# Reading a Helical Surface: Mutations in a Minibinder Against an ABM Domain

The surface covered by the binder is made of two target helices and the loop leading into the first. It mixes greasy patches with charged residues of both signs. The target is an ABM domain-containing protein from bacteria, and the binder is a 76-residue minibinder.

Target sequence: MIIILARINVRPEKRRELRLTFQAIVEQLRKERGCLRANFYQAAENENEFLVVEEWATHKDTNDHLASDLITVLIGAGSLMVRPPEIMIHTVNNSKKFGSDYQ

Starting binder sequence: SKEEGLRLLDEEFERVGRENKDSDSFDRRFLRLAYNLARSVIERDDDGELTDEEFREVIDLFIRIYDDKVERRRRR

Here is the predicted structure of the unmutated complex.
Amino acid sequence: MIIILARINVRPEKRRELRLTFQAIVEQLRKERGCLRANFYQAAENENEFLVVEEWATHKDTNDHLASDLITVLIGAGSLMVRPPEIMIHTVNNSKKFGSDYQ
Amino acid sequence: SKEEGLRLLDEEFERVGRENKDSDSFDRRFLRLAYNLARSVIERDDDGELTDEEFREVIDLFIRIYDDKVERRRRR
């Protein structure tokens, strides 16, 4: 499983436009092969800070996604941001749900 | 209004298609993606959060993203 984190700092006057744009991007992202989950979050402590969290099934699906037209759009939306988005790719070797043993 | 935004969106993207259809760098699939995303932004604005000027900015953003992609293809 692969997790991608995109950290976004919006220009304050573009916050509304960016939020609607990324809601649309994430909706399309969820339709890509191998996308297990994709969400768009706003930081409670900084209204201009956003996080996209993506979960992918395989490295192949992740690489196809990173080469996709949708990634071109995400990068191109950088004009709404104070700096380019910071995109981190994490390979997850092991996952377990906290508290699942209590059921 | 949302209806005016959608009309402007269709007009602008039809223009881009006409101006680019015979270019070697024309990317019909990417233009369709850009259109679908811009349309989704406008349609999701149920609360009227965007002004008419902001609808125009959204349309211009996606057209610029398309144009930048086409420019990069032309240089290859």

The structures and binding effects described here all come from computation; none has been measured in a laboratory.

The binder meets the target through its second and third helices and the loop between them. Nonpolar side chains such as Leu37, Val41 and Ile65 lie against target residues including Ala24, Leu20 and Val73. Around them, binder acids Glu49, Glu54 and Glu57 pair with the target's Arg19, Arg16 and Lys14. In the mutation names, F30N means that binder Phe30 becomes Asn. Each step starts from the best design so far.

## F30N/L37I/I65H

What happens when two nonpolar side chains on the binder's helices become polar and a leucine becomes isoleucine?

F30N/L37I/I65H is strongly disfavored by the calculation, and the starting design stays the best. Beforehand, Phe30 packs against the target's Asp69, Thr72 and Val73, Leu37 against Ala24, Ile25, Gln28 and Val73, and Ile65 against Val73 and Gly76. Afterwards the predicted placement is too uncertain to read contacts from. Polar Asn and His probably suit the greasy Val73 area less well, but the three effects cannot be separated.

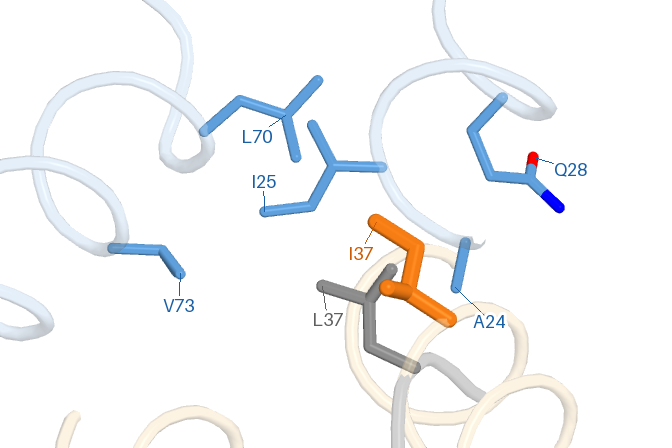
Close-up of L37I, with the old side chain in gray, the new one in orange and the target's Ala24, Ile25, Gln28, Leu70 and Val73 in blue. Here and below, any dashes link polar atoms that lie close in one sampled model; the text counts only contacts that most of the models share.

## F30L/R64K

Can leucine stand in for Phe30 on helix 2 while lysine replaces Arg64 on helix 3?

The calculation neither favors nor disfavors F30L/R64K, so the best design so far is unchanged. Leu30 keeps its contact with the target's Asp69 but loses Thr72 and Val73. Arg64 had hydrogen-bonded through its side chain to the backbone of Gly76 and to Ser79; Lys64 holds no steady contact. Binder Leu33 gains Leu70. Leucine is still nonpolar, which may soften the change at position 30, though the contacts alone do not explain the even result.

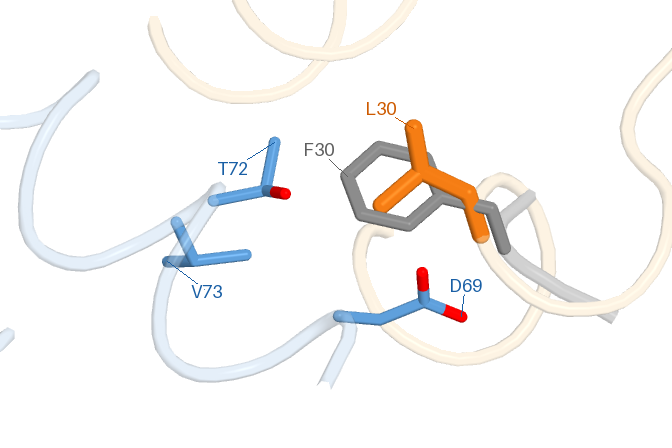
Close-up of F30L, with the target's Asp69, Thr72 and Val73.

## V41L/E49D

What if Val41 on helix 2 grows by one carbon and Glu49 in the loop shrinks by one?

V41L/E49D is strongly disfavored by the calculation and is not carried forward. Yet the listed contacts survive: residue 41 still packs on the target's Leu20 and Thr21, and residue 49 keeps its backbone hydrogen bond to Arg16 and its salt bridge with Arg19. Leu33 even gains Leu70. The contacts do not explain this result, or show which mutation matters more.

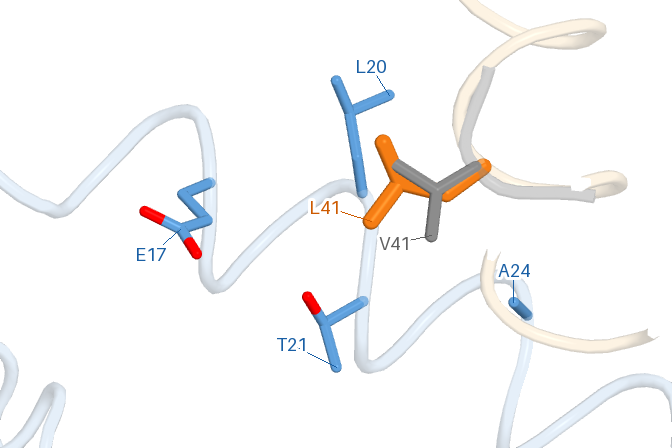
Close-up of V41L, with the target's Glu17, Leu20, Thr21 and Ala24.

## L33K/F62L

Would a positive charge at position 33, near the target's Asp69, work alongside a smaller side chain at position 62?

The calculation strongly disfavors L33K/F62L, leaving the best design so far in place. Leu33 had packed on Asp69, and Phe62, on helix 3, on Thr21 and Val73. The new complex has no placement reliable enough to show what replaces them. One plausible cost is the loss of leucine's nonpolar character at position 33, despite the acid nearby, but F62L may contribute too.

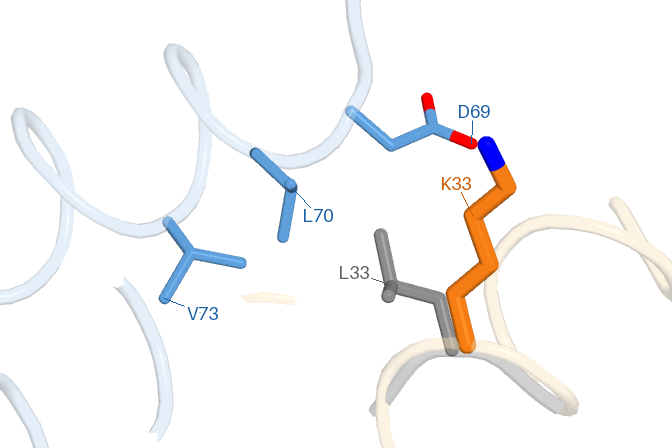
Close-up of L33K, with the target's Asp69, Leu70 and Val73.

## F30H/S40K/V41I

How does helix 2 fare with histidine at 30, lysine at 40 and isoleucine at 41?

F30H/S40K/V41I is strongly disfavored by the calculation, so it is set aside. Phe30 had covered Asp69, Thr72 and Val73 of the target, Ser40 had only grazed Ala24 and Glu27, and Val41 had packed on Leu20 and Thr21. The prediction gives no dependable view of the new contacts. Histidine's greater polarity may suit the Thr72 and Val73 side poorly, but the step does not isolate it.

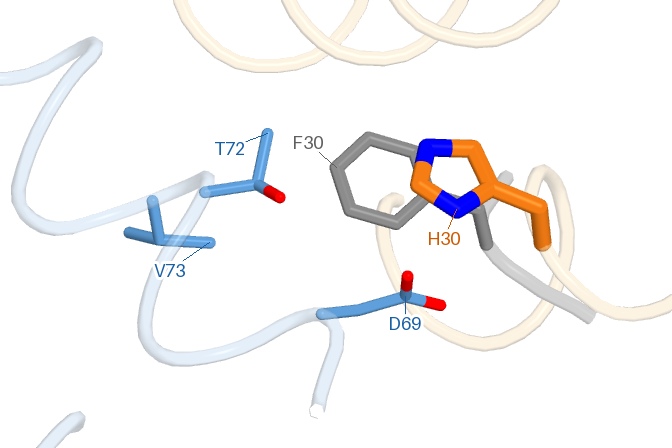
Close-up of F30H, with the target's Asp69, Thr72 and Val73.

## D27E/N36K

What changes when helix 2 carries a longer acid at 27 and a lysine at 36?

D27E/N36K is favored by the calculation and becomes the best design so far. Asp27 had sat near the target's Asp69, a clash of like charges; binder Glu27 has no steady contact there. Lys36 now packs on Gln28, which Asn36 did not reach. Leu33 gains Leu70, while Leu50 loses Arg16 and Lys69 loses its salt bridge with Asp69. Less repulsion near Asp69 may help, but the two mutations share the credit.

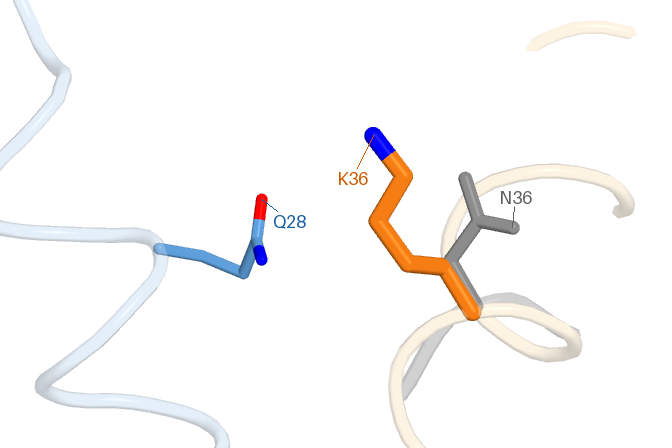
Close-up of N36K, with the target's Gln28.

## F30L/K36D/E57D

Starting now from the design with Lys36, what follows from leucine at 30 and aspartates at 36 and 57?

The calculation disfavors F30L/K36D/E57D, and the best design so far is kept. Leu30 holds only Thr72 of the three target residues Phe30 packed on. Asp36 just grazes Gln28, and Asp57 loses both the salt bridge with Lys14 and packing on Glu17, while staying near that like charge. Leu33 and Phe62 gain Val73, and Ser40 gains a hydrogen bond to the target's Glu27. Aspartate's smaller size probably leaves less to pack on Gln28, though no single mutation can be blamed.

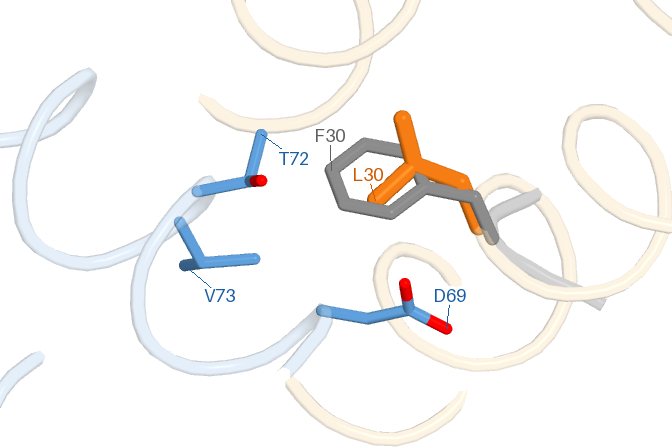
Close-up of F30L, with the target's Asp69, Thr72 and Val73.

## E54D/I65E

Can helix 3 take a shorter acid at 54 and a charged side chain at 65?

E54D/I65E is strongly disfavored by the calculation and is not adopted. Asp54 keeps the salt bridge with the target's Arg16 but now also sits near the like charge of Glu17. Glu65 retains Gly76 and loses Val73. Phe62 gains Val73 and Lys69 pairs with Asp69, whereas Leu33 and Leu37 both lose Leu70. A charge where Ile65 met greasy Val73 is a likely problem, although E54D comes with it.

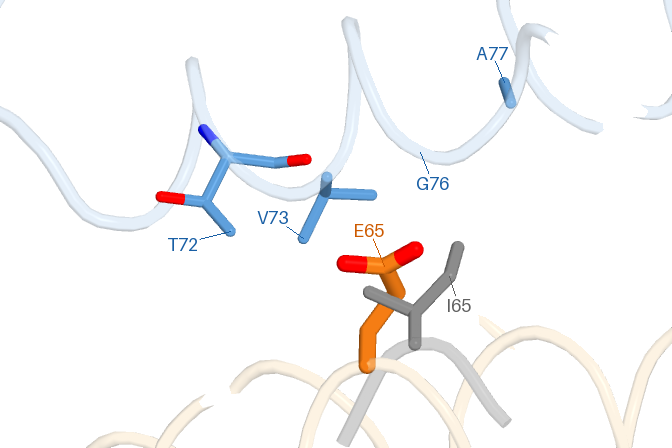
Close-up of I65E, with the target's Thr72, Val73, Gly76 and Ala77.

## L33Q/D45G/L61W

What if Leu33 becomes polar, the loop's Asp45 loses its side chain, and Leu61 becomes a bulky tryptophan?

L33Q/D45G/L61W is strongly disfavored by the calculation; the best design so far stands. Leu33 had packed on the target's Asp69 and Leu70, Leu61 on Leu80, and Asp45 had made only slight contact with Leu20. No new contacts can be read with confidence. Polar glutamine may be a poor partner for Leu70, but the step cannot separate that from the other two mutations.

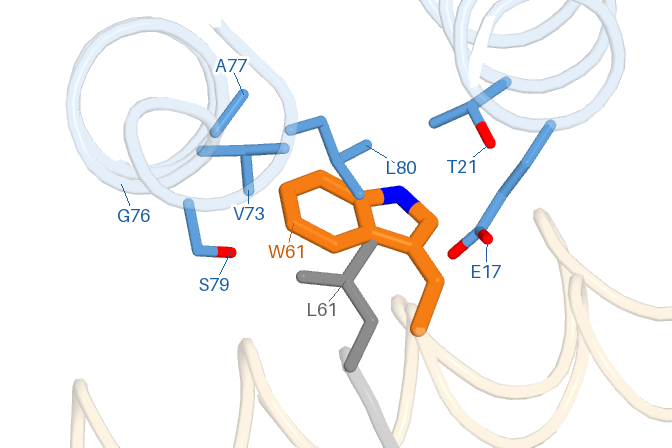
Close-up of L61W, with the target's Glu17, Thr21, Val73, Gly76, Ala77, Ser79 and Leu80.

## R29L/D45Q

Is Arg29's charge worth trading for leucine while glutamine replaces Asp45?

The calculation disfavors R29L/D45Q, so neither mutation is carried forward. Arg29 had formed a salt bridge with the target's Asp69; Leu29 makes no steady contact. Gln45 does pack on Leu20, and Lys69 picks up a salt bridge with Asp69, but Leu37 loses Leu70. Leucine has no charge to pair with Asp69, a reasonable though unisolated explanation.

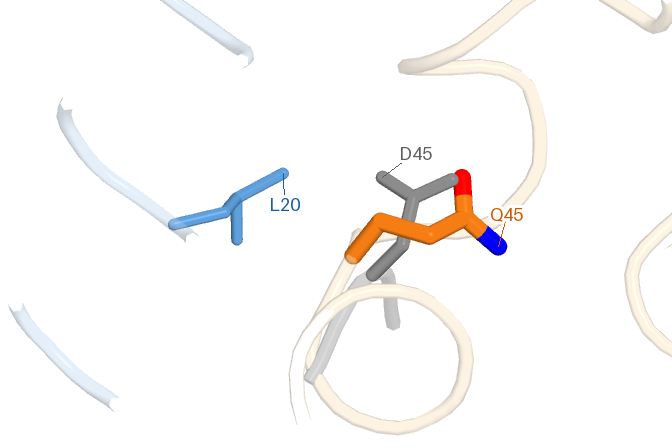
Close-up of D45Q, with the target's Leu20.

## F30H/R64Q

Does histidine at 30 do better beside glutamine at 64?

F30H/R64Q is strongly disfavored by the calculation, and the best design so far remains. His30 packs on and hydrogen-bonds to the target's Asp69, but Thr72 and Val73 are lost. Gln64 has none of Arg64's hydrogen bonds to Ser79 and the Gly76 backbone. Phe62 gains Val73, while Leu37 loses Ile25. The new polar contact apparently does not make up for the losses, whichever mutation weighs more.

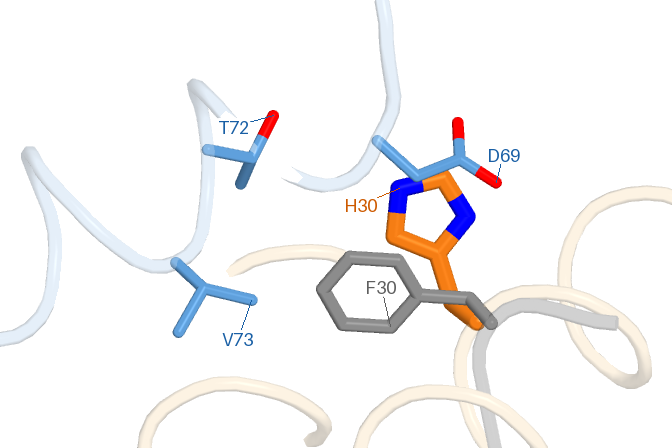
Close-up of F30H, with the target's Asp69, Thr72 and Val73.

## L50F/F62I

What if the loop gains an aromatic ring at 50 and helix 3 gives one up at 62?

L50F/F62I is strongly disfavored by the calculation and is dropped. Phe50 keeps the target's Leu20 and adds Arg16, but Ile62 loses Thr21. Glu54 packs on Arg16, Val58 on Leu20 and Leu61 on Thr21, while Leu37 loses Ile25 and Glu57 loses its salt bridge with Lys14. More contact in one spot does not ensure a better prediction; the smaller side chain at 62 may leave a gap, but that is not isolated.

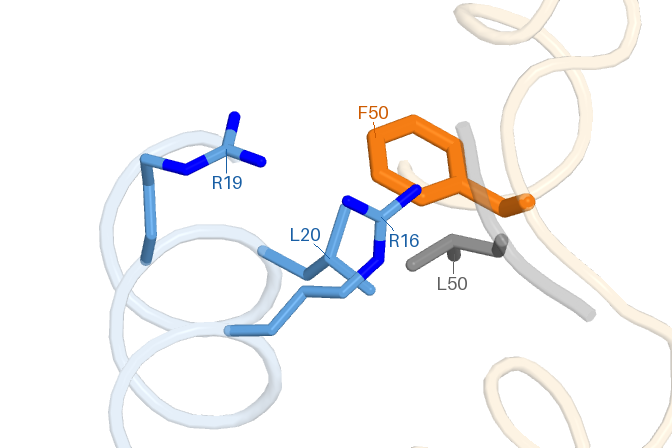
Close-up of L50F, with the old binder laid onto the new pose and the target's Arg16, Arg19 and Leu20.

## F26S/R44L

Can helix 2 exchange Arg44 for leucine, with serine at 26?

F26S/R44L is favored by the calculation and becomes the best design so far. Residue 26 has no steady target contact before or after. Leu44 gives up the salt bridge with the target's Glu27, keeps Gln23 and adds Ala24. Leu50 gains Arg16, Phe62 gains Val73, and Lys69 pairs with Asp69. Nonpolar leucine plausibly suits Ala24, though F26S may also contribute.

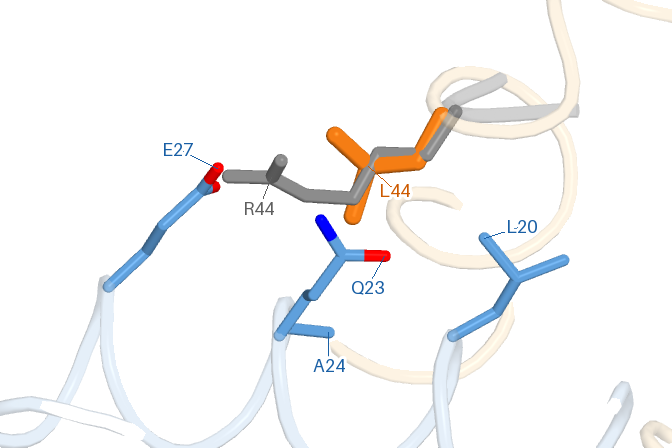
Close-up of R44L, with the target's Leu20, Gln23, Ala24 and Glu27.

## F30L/F55I/E57D

On this new background, how do leucine at 30, isoleucine at 55 and aspartate at 57 fare together?

The calculation favors F30L/F55I/E57D, making it the best design so far. Leu30 keeps the target's Asp69 and Thr72 but loses Val73. Residue 55 touches nothing steadily in either form, and Asp57 preserves both the salt bridge with Lys14 and the nearby like charge of Glu17. Arg29 now packs on Asp69 and Glu54 on Glu17, while Lys69 loses its salt bridge. These mixed changes do not clearly explain the gain.

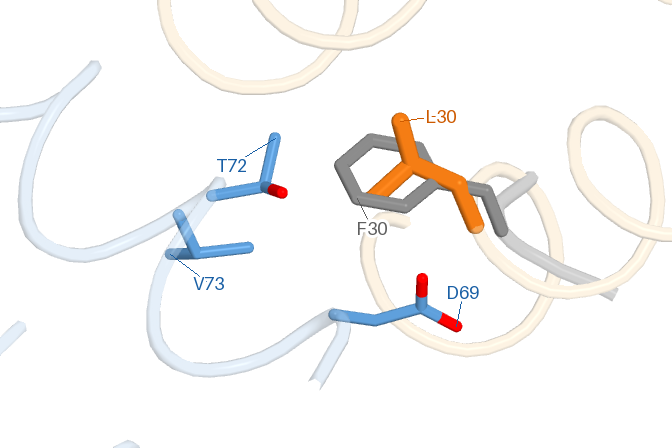
Close-up of F30L, with the target's Asp69, Thr72 and Val73.

## E3A/L9A

Do alanines at positions 3 and 9 on helix 1, away from the target, matter?

E3A/L9A is favored by the calculation and is carried forward as the best design so far. Neither position has steady target contact before or after. Elsewhere, Leu44 gains the target's Glu27 and Phe62 loses Thr21. The contacts offer no clear reason for the improvement.

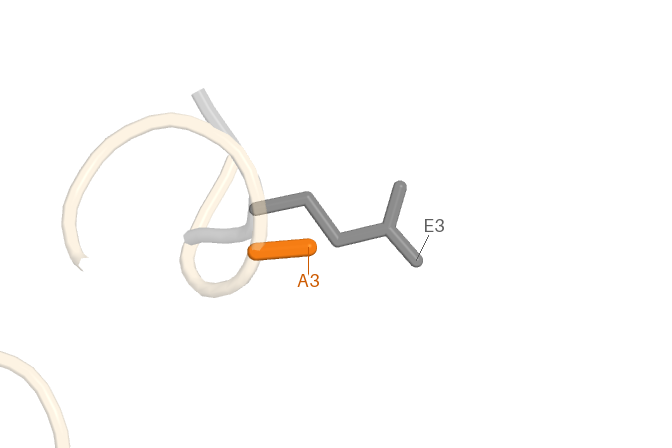
Close-up of E3A, where no target residue is close enough to be drawn.

## V41I/F62L

Can Val41 and Phe62 give way to other nonpolar side chains?

V41I/F62L is neither favored nor disfavored by the calculation, so the best design so far is retained. Ile41 still packs on the target's Leu20 and Thr21, while Leu62 makes only marginal contact with Val73. Leu61 gains Ala77 and Ile65 gains Thr72. All these side chains are nonpolar, which may explain why the exchange costs little.

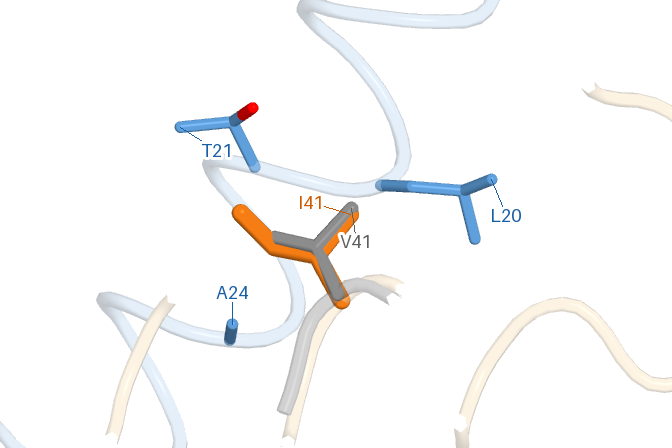
Close-up of V41I, with the target's Leu20, Thr21 and Ala24.

## The overall best design

The best design overall is the one reached with E3A/L9A, which also carries D27E/N36K, F26S/R44L and F30L/F55I/E57D. The calculation strongly favors it over the starting design, with a confidently predicted interface.

Final binder sequence: SKAEGLRLADEEFERVGRENKDSDSSERRLLRLAYKLARSVIELDDDGELTDEEIRDVIDLFIRIYDDKVERRRRR

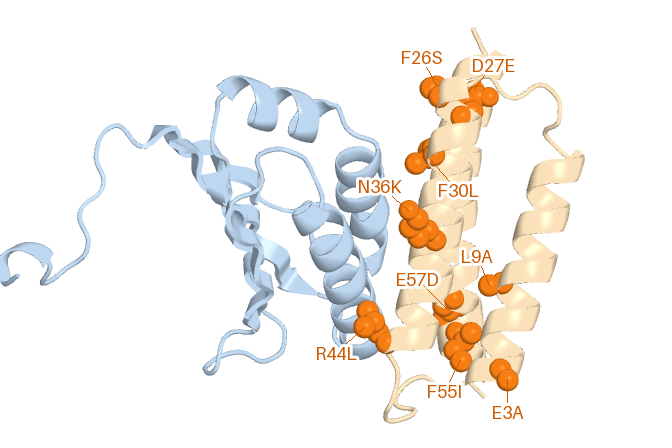
The whole final complex, with the target in pale blue, the binder in pale orange and the side chains that differ from the start as orange spheres.

## What this target wants from a binder

The predictions favor a nonpolar core. Binder Leu33, Leu37, Val41, Leu44, Leu61, Phe62 and Ile65 carry much of it, facing target residues such as Ala24, Leu70, Val73 and Leu80. Polar or charged replacements at 33 and 65 appear only in disfavored steps, always with other mutations. Position 30 accepts leucine in some combinations, while both steps with histidine and the one with asparagine are strongly disfavored.

Around this core, charge should match charge: Arg29 against the target's Asp69, and acids at 49, 54 and 57 against Arg19, Arg16 and Lys14. Avoid adding acids near Asp69 or Glu17 without a basic partner. Similar side chains are not automatically safe, since V41L/E49D fails in the calculation with its contacts intact. Positions away from the target deserve attention too, as E3A/L9A suggests. Because every step combines mutations, these are leanings of the predictions, not proven rules for single residues.